Substitutions in a minibinder designed against an Acetobacteraceae DUF1476 family protein

Target sequence: MTQIQTALAADITLHSLEQATAESPRARRNLLIGLWAGRRLGLPEAELPRYALDVMWVDHAEPGDADVIHKLAADFDAAGCCVGDEALRSELTVAQRRAYAETVLHLL

Starting binder sequence (65 residues): QFSAEQLEQIEEVLRGSSAFSDARIRRIMQILREAFADDDDLREDYEAIVAIIRRRIAEYARARQ

Folding the sequences together gives this model.
């Protein structure tokens, strides 16, 4: 949270988010799923860091993945993208596995 | 109890190397414990994880030469 709060106070770039999430699997998972979803929504590359930060923002108080899934589903629905819950949960699982691997490799 | 034994072996490899501080090892092991609890398929990757760790230790040793 503190490193993410620092990123919010600074210029929002992919680099700053990669640094802020390097040691937190949950934060990095949210970065990864946010980048994937932003690309699927058709956002320009320059807008992806802000979108990923919005995903991290909604995942702050509740246990589990419900807030993240709910935000992604709502954003896809609003954009007319037919991405079902199973596809979202599958991509979240992929992001979670990558986040564990990447944070461990960062610390080695 | 499969994951507990594998986690102990990974920790022994890390601690035996002297390449990593105690704080860093504890953080790595915390992340691995969470991953093994969340993902049964990760257990199939145990040997790959050990190999990556041993390779990183060897790279660290070469960099000190």
């Amino acid at each position: 949270m503190t490193q993410i709060q620092t990123a919010l106070a600074a210029d929002i770039t992919l680099h700053s988010l990669e640094q802020a999430t390097a040691e937190s699997p949950r934060a990095r998972r949210n970065l990864l799923i946010g980048l994937w979803a932003g690309r699927r929504l058709g956002l320009p590359e320059a807008e992806l860091p802000r979108y990923a930060l919005d995903v991290m923002w909604v995942d702050h108080a509740e246990p589990g993945d419900a807030d993240v899934i709910h935000k992604l589903a709502a954003d896809f629905d609003a954009a007319g993208c037919c991405v079902g819950d199973e596809a979202l949960r599958s991509e979240l699982t992929v992001a979670q596995r990558r986040a564990y691997a990447e944070t461990v490799l960062h610390l080695l | 109890q499969f994951s507990a034994e594998q986690l102990e072996q990974i920790e022994e490899v890390l601690r035996g190397s002297s390449a990593f501080s105690d704080a860093r090892i504890r953080r790595i092991m915390q992340i691995l414990r969470e991953a093994f609890a969340d993902d049964d398929d990760l257990r199939e990757d145990y040997e790959a994880i050990v190999a990556i760790i041993r390779r990183r230790i060897a790279e660290y040793a070469r960099a000190r030469q």

The site on this DUF1476 family protein comprises a helical stretch bearing Arg97, Tyr100, Val104 and Leu107, the terminal Leu108, and nearby Glu23 and Pro25. The binder meets it with its second and third helices and adjoining loops. All structures and outcomes are computed predictions, and real binding may differ.

The first variant combines Ile28→Leu, Glu34→Lys, Asp38→Glu and Arg56→Lys, and comes out behind in the prediction. The original side chains contact target Leu107 (from 28), Tyr100 (from 34 and 38) and Leu108 (from 56). The variant has no reliable placement, so the loss cannot be traced, and the starting sequence remains the working design.

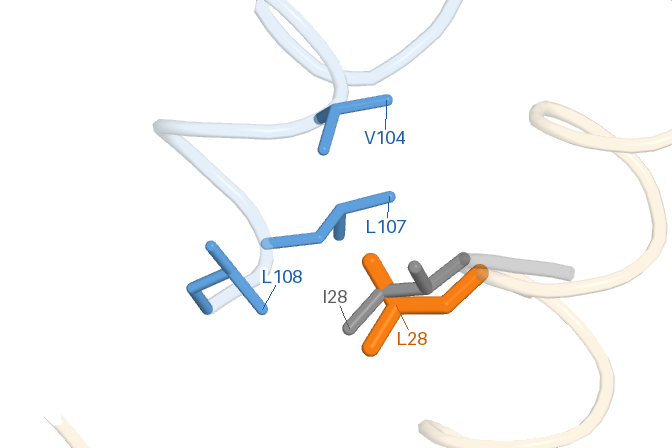
Ile28→Leu beside target Val104, Leu107 and Leu108, with the old side chain gray, the new one orange and target residues blue. Here and below, any dashes link polar atoms that lie close in one sampled model; only those that persist from model to model count as bonds in the text.

With Arg27→Phe, Asp41→Phe, Leu42→Ile and Ile52→Ala, the modelled interaction gets much stronger. Phe27, in helix 2, rests against target Glu23 and Leu107, giving up arginine's hydrogen bond to the Glu23 backbone. Loop residues 41 and 42 previously only grazed target Arg97; now Phe41 lies against Tyr100 and Ile42 against Arg97. In helix 3, Ala52 touches target Leu105 and Ile49 reaches Val104, while binder Asp45 engages Arg97 as Asp39 loses its salt bridge there. Broader nonpolar contact may explain the gain, and all four substitutions enter the working design.

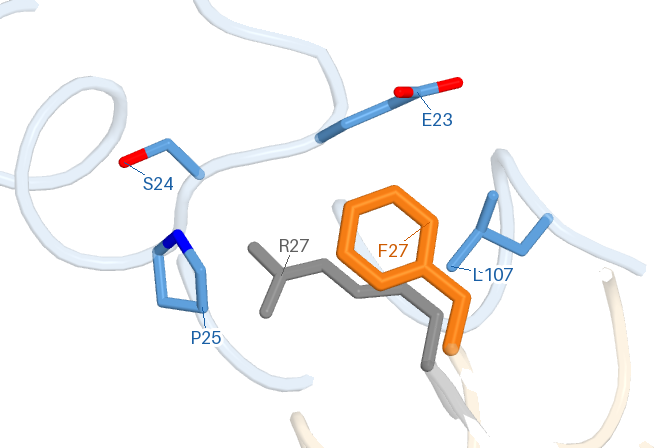
Arg27→Phe with target Glu23, Ser24, Pro25 and Leu107.

Ile49→Phe gives a far poorer predicted binder. Isoleucine spans target Ala101 and Val104, whereas phenylalanine keeps only Ala101, and binder Phe41 and Asp45 lose packing against Tyr100 and Arg97. The ring is probably too bulky here.

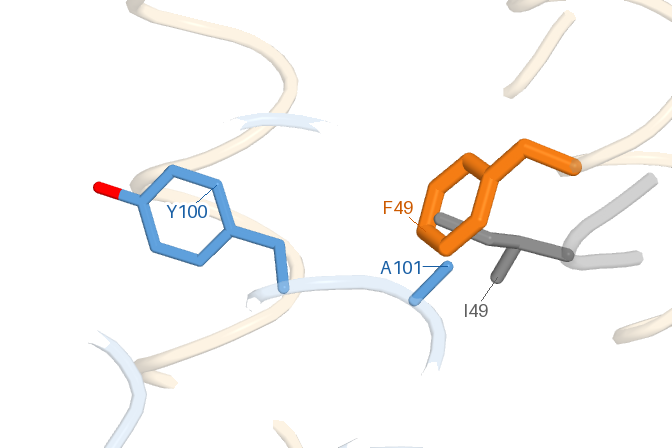
Ile49→Phe near target Tyr100 and Ala101, with the earlier binder overlaid on the new pose.

After Asp45→Gln, the design is much less likely to bind, by the model. In the working design, this helix 3 aspartate forms a salt bridge with target Arg97. Neutral glutamine still touches Arg97 and hydrogen-bonds to its backbone, but this apparently cannot replace the charge pairing.

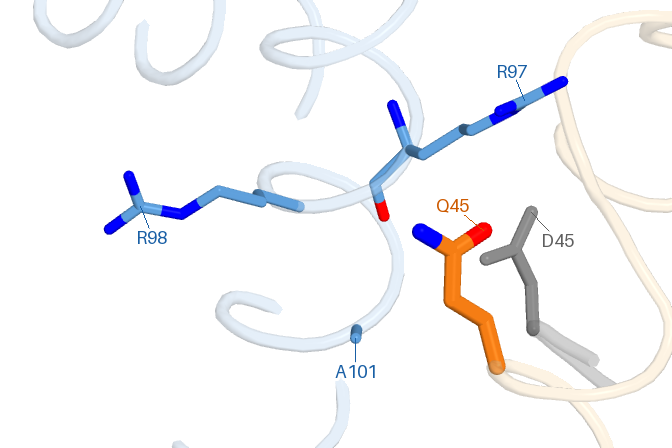
Asp45→Gln with target Arg97, Arg98 and Ala101.

Reverting one position, Phe41→Asp, puts the design far behind in the prediction. The ring's contact with target Tyr100 disappears, and the aspartate merely brushes Arg97. Binder Asp38 also leaves Tyr100, and Asp40 leaves Thr93, although Asp39 regains its bridge to Arg97. This isolates Phe41 as an important residue, plausibly because it both covers the tyrosine and positions the loop.

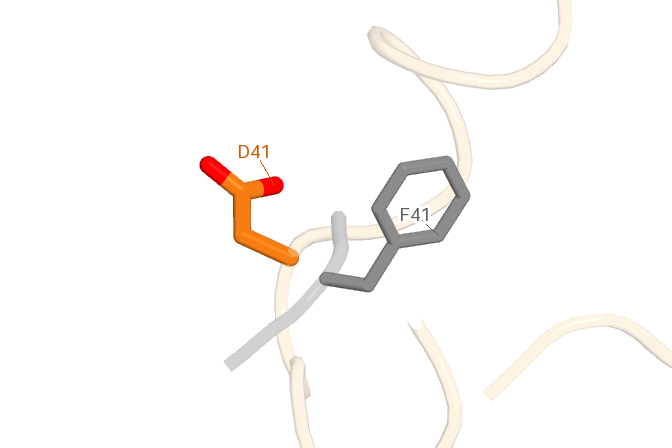
Phe41→Asp, with the earlier binder overlaid on the new pose and no target residue near enough to draw.

The combination Asp38→Phe, Glu44→Lys, Asp45→Thr and Arg56→Lys greatly weakens the modelled interaction. Phe38 spreads over target Thr93, Gln96 and Tyr100 but cannot hydrogen-bond to the tyrosine, which binder Phe41 also leaves. Thr45 abandons Arg97, Lys56 loses the hydrogen bond to the Leu108 backbone, and neither residue at 44 makes a lasting contact. The lost polar interactions are likely contributors.

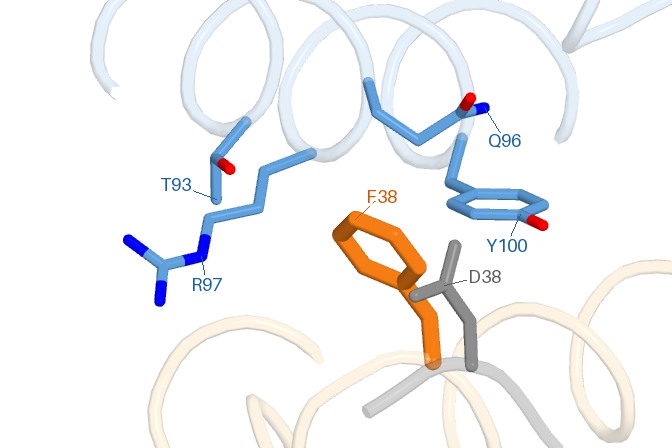
Asp38→Phe with target Thr93, Gln96, Arg97 and Tyr100.

Asp45→Val is a much poorer predicted binder, and the model cannot place it with confidence. Valine has no charge to pair with target Arg97, and its branched side chain suits a helix only moderately. Together with the glutamine result, this suggests that the negative charge matters.

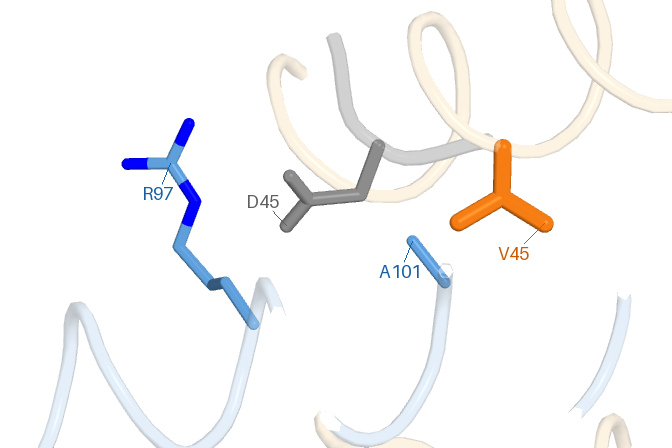
Asp45→Val with target Arg97 and Ala101.

A variant carrying Phe27→Arg, Asp38→Arg, Asp40→Pro and Ile42→Pro is less likely to bind, by the model. Arg27 hydrogen-bonds to the target Glu23 backbone. Arg38 exchanges Tyr100 for a salt bridge with target Asp65 and a hydrogen bond to Gln96, but approaches the like-charged target Arg29. Pro40 leaves Thr93, and Pro42 stays against Arg97. Binder Asp45 loses its salt bridge, so a rearranged loop may be responsible, though the substitutions cannot be separated.

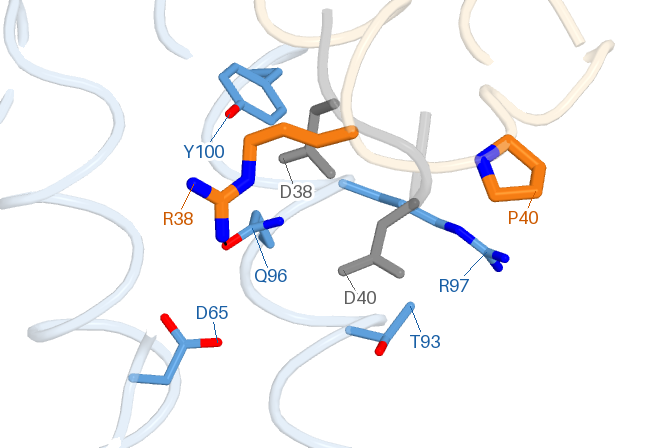
Asp38→Arg and Asp40→Pro with target Asp65, Thr93, Gln96, Arg97 and Tyr100.

The modelled interaction gets much weaker with Ile28→Val, in helix 2. Valine keeps the contact with target Leu107 and adds Leu108, while binder Ile49 loses Val104. Removing one carbon may loosen the hydrophobic fit, but the contacts hardly explain so large a drop.

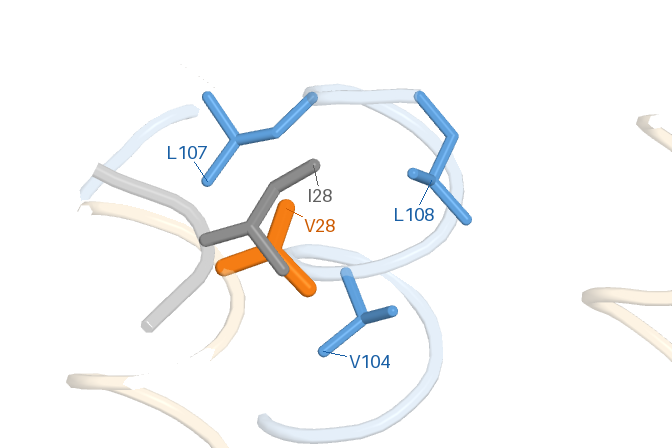
Ile28→Val with target Val104, Leu107 and Leu108.

Together, Arg24→Thr, Glu34→Asp, Asp40→Pro and Arg55→Lys come out far behind in the prediction, with no dependable pose. In the working design, Arg24 lies along target Leu107 and hydrogen-bonds to its backbone, a reach that threonine probably lacks. Asp40 touches Thr93, whereas Glu34 and Arg55 make little or no contact. No single cause can be assigned.

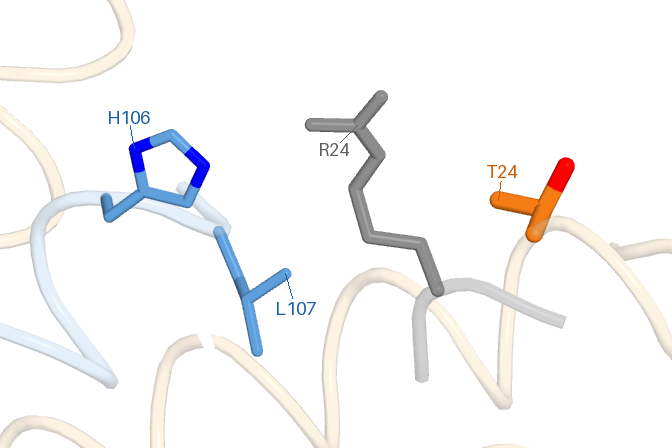
Arg24→Thr near target His106 and Leu107, with the variant overlaid on the earlier pose.

On its own, Ile42→Pro makes a poorer predicted binder. Proline still contacts target Arg97, but binder Asp38 turns from Tyr100 to a salt bridge with Arg97, and Asp40 leaves Thr93. Proline's constrained backbone may reshape the loop at the expense of the tyrosine hydrogen bond.

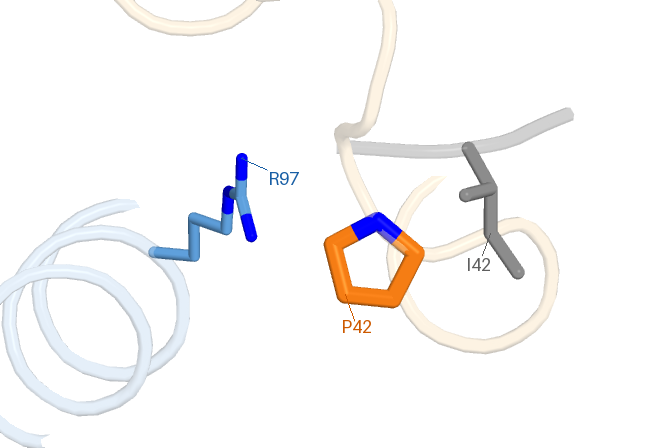
Ile42→Pro beside target Arg97, with the earlier binder overlaid on the new pose.

Phe20→Lys leaves the design far less likely to bind, by the model, and its position on the target becomes uncertain. This loop phenylalanine sits against target Leu108, and a flexible, charged lysine is presumably a poor substitute on that nonpolar surface.

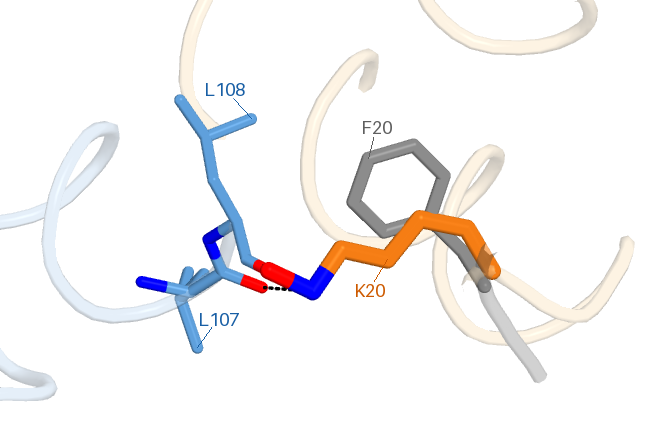
Phe20→Lys with target Leu107 and Leu108.

For Phe27→Tyr, Leu32→Val, Asp40→Trp and Arg56→Leu, the modelled interaction is much weaker. The replaced residues touch target Glu23 and Leu107 (from 27), Val104 (lightly, from 32), Thr93 (from 40) and Leu108 (from 56). Leucine cannot supply arginine's side-chain hydrogen bond to the Leu108 backbone, but without a credible pose the cause stays open.

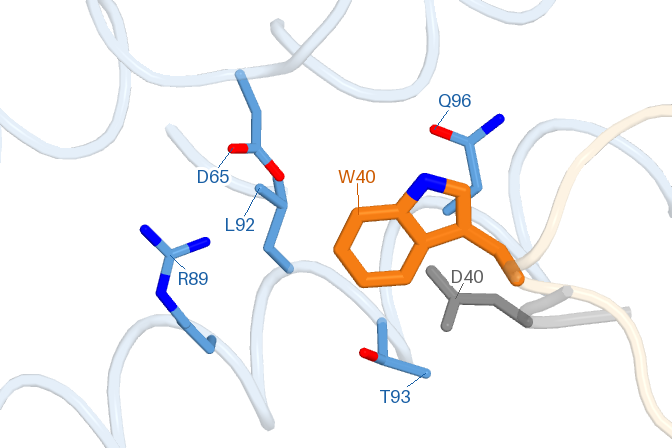
Asp40→Trp with target Asp65, Arg89, Leu92, Thr93 and Gln96.

The set Phe20→Tyr, Phe27→Ala, Asp45→Ser and Ile49→Leu falls far behind in the prediction. Tyr20 retains target Leu108, and Leu49 retains Ala101 and Val104. The smaller side chains give up more: Ala27 loses Glu23 and scarcely reaches Leu107, and Ser45 cannot form the salt bridge with Arg97. These losses are the likelier explanation.

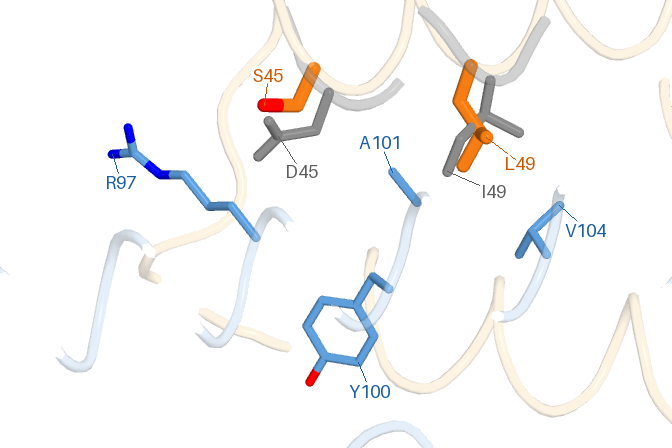
Ile49→Leu and Asp45→Ser with target Arg97, Tyr100, Ala101 and Val104.

Ile53→Trp yields a far poorer predicted binder with no well-defined placement. The isoleucine, in helix 3, nestles against target Leu108, and the much larger indole probably crowds this spot.

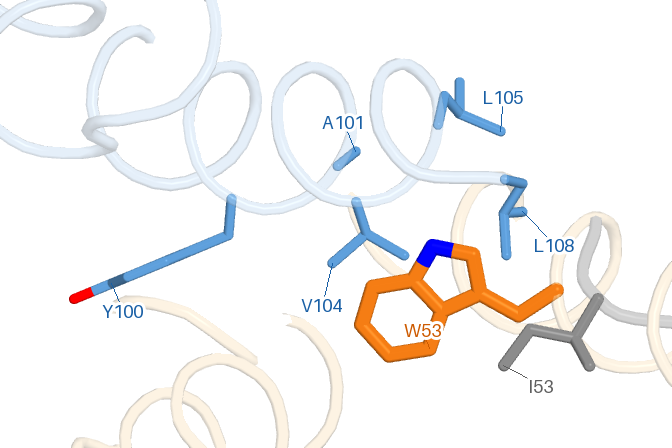
Ile53→Trp near target Tyr100, Ala101, Val104, Leu105 and Leu108, with the variant overlaid on the earlier pose.

Phe27→Arg, made alone, comes out ahead in the prediction and joins the working design. Like phenylalanine, arginine contacts target Glu23 and Leu107, but it adds a salt bridge to Glu23. Its long stem and charged tip appear to suit this mixed surface. The reversion suggests that the earlier large gain came from the other three substitutions, and that Arg27 was not the liability in the variant with two prolines.

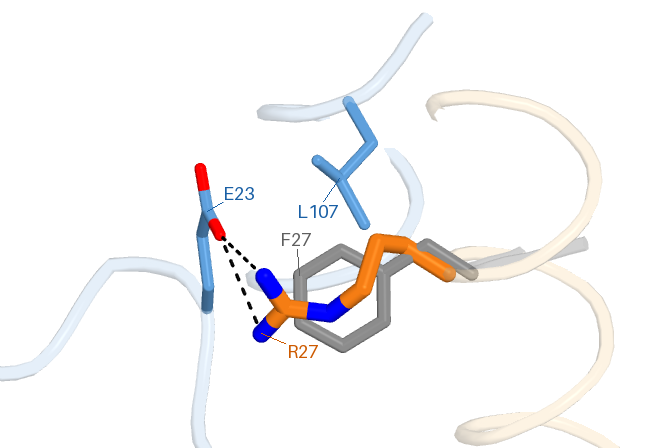
Phe27→Arg with target Glu23 and Leu107.

With Arg24→Lys, Ile28→Val, Ile31→Thr and Asp40→Pro, binding becomes much less likely, by the model. The binder shifts: Lys24 trades target Leu107 for a hydrogen bond to the Leu108 backbone, and Val28 touches both leucines. Thr31 keeps Pro25 but exchanges Thr103 and Val104 for Leu107. Pro40 leaves Thr93, and binder Asp38 loses Tyr100. Smaller side chains along helix 2 may seat it less well.

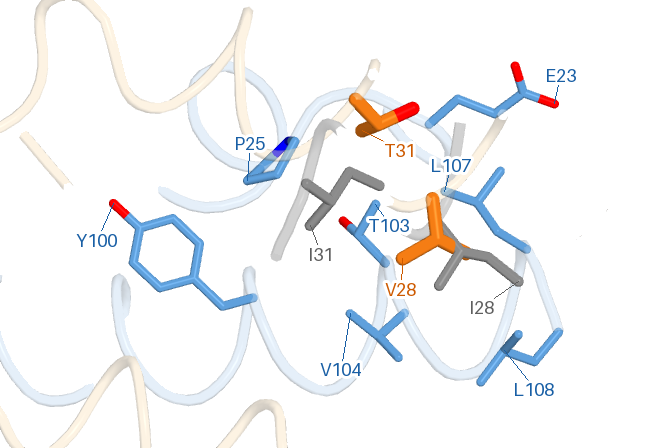
Ile31→Thr and Ile28→Val with target Glu23, Pro25, Tyr100, Thr103, Val104, Leu107 and Leu108.

Glu44→Val makes the modelled interaction much weaker, although neither side chain has a stable target contact. Elsewhere, binder Arg27 swaps its salt bridge with target Glu23 for a backbone hydrogen bond, and Ile31 loses Thr103. The effect seems indirect, perhaps through helix 3 stability or the loss of negative charge near target Arg97.

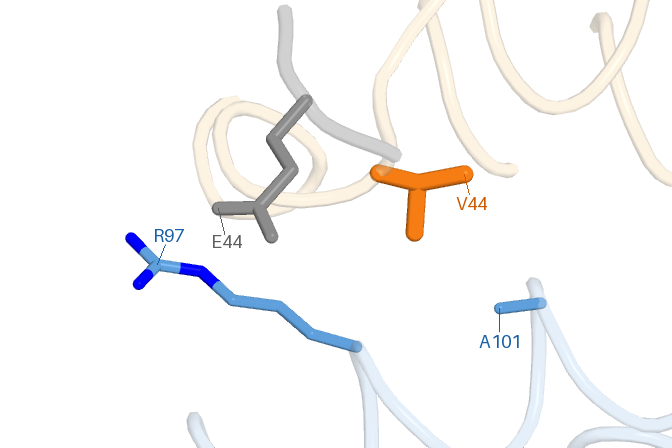
Glu44→Val near target Arg97 and Ala101, with the earlier binder overlaid on the new pose.

The best design overall carries Asp41→Phe, Leu42→Ile and Ile52→Ala, with the original Arg27 restored. It is a far better predicted binder than the starting design, and its interface is modelled with confidence.

Final binder sequence: QFSAEQLEQIEEVLRGSSAFSDARIRRIMQILREAFADDDFIREDYEAIVAAIRRRIAEYARARQ

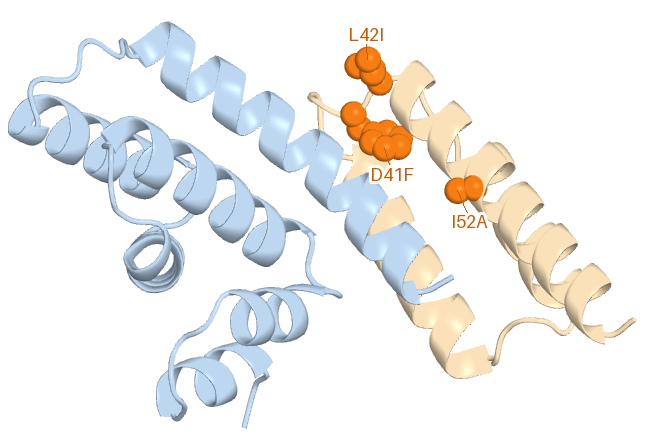
The final complex, with the target pale blue, the binder pale orange and side chains that differ from the start as orange spheres.

The predictions favor a closely fitted hydrophobic interface with complementary charges at its edges. Binder Phe20, Ile28 and Ile53 cover target Leu107 and Leu108, Ile31 meets Pro25, Thr103 and Val104, and Ile49 spans Ala101 and Val104. Target Tyr100 is best served by an aromatic ring at binder position 41, alongside a hydrogen bond from Asp38. Target Arg97 favors aspartate at 45 with Ile42 beside it, and target Glu23 favors arginine at 27. Binder Arg24 and Arg56 also contact the terminal leucines, though neither is tested alone. The model disfavors large aromatics at binder positions 49 and 53, valine at 28 or 44, lysine at 20, proline at 42, and neutral replacements for Asp45.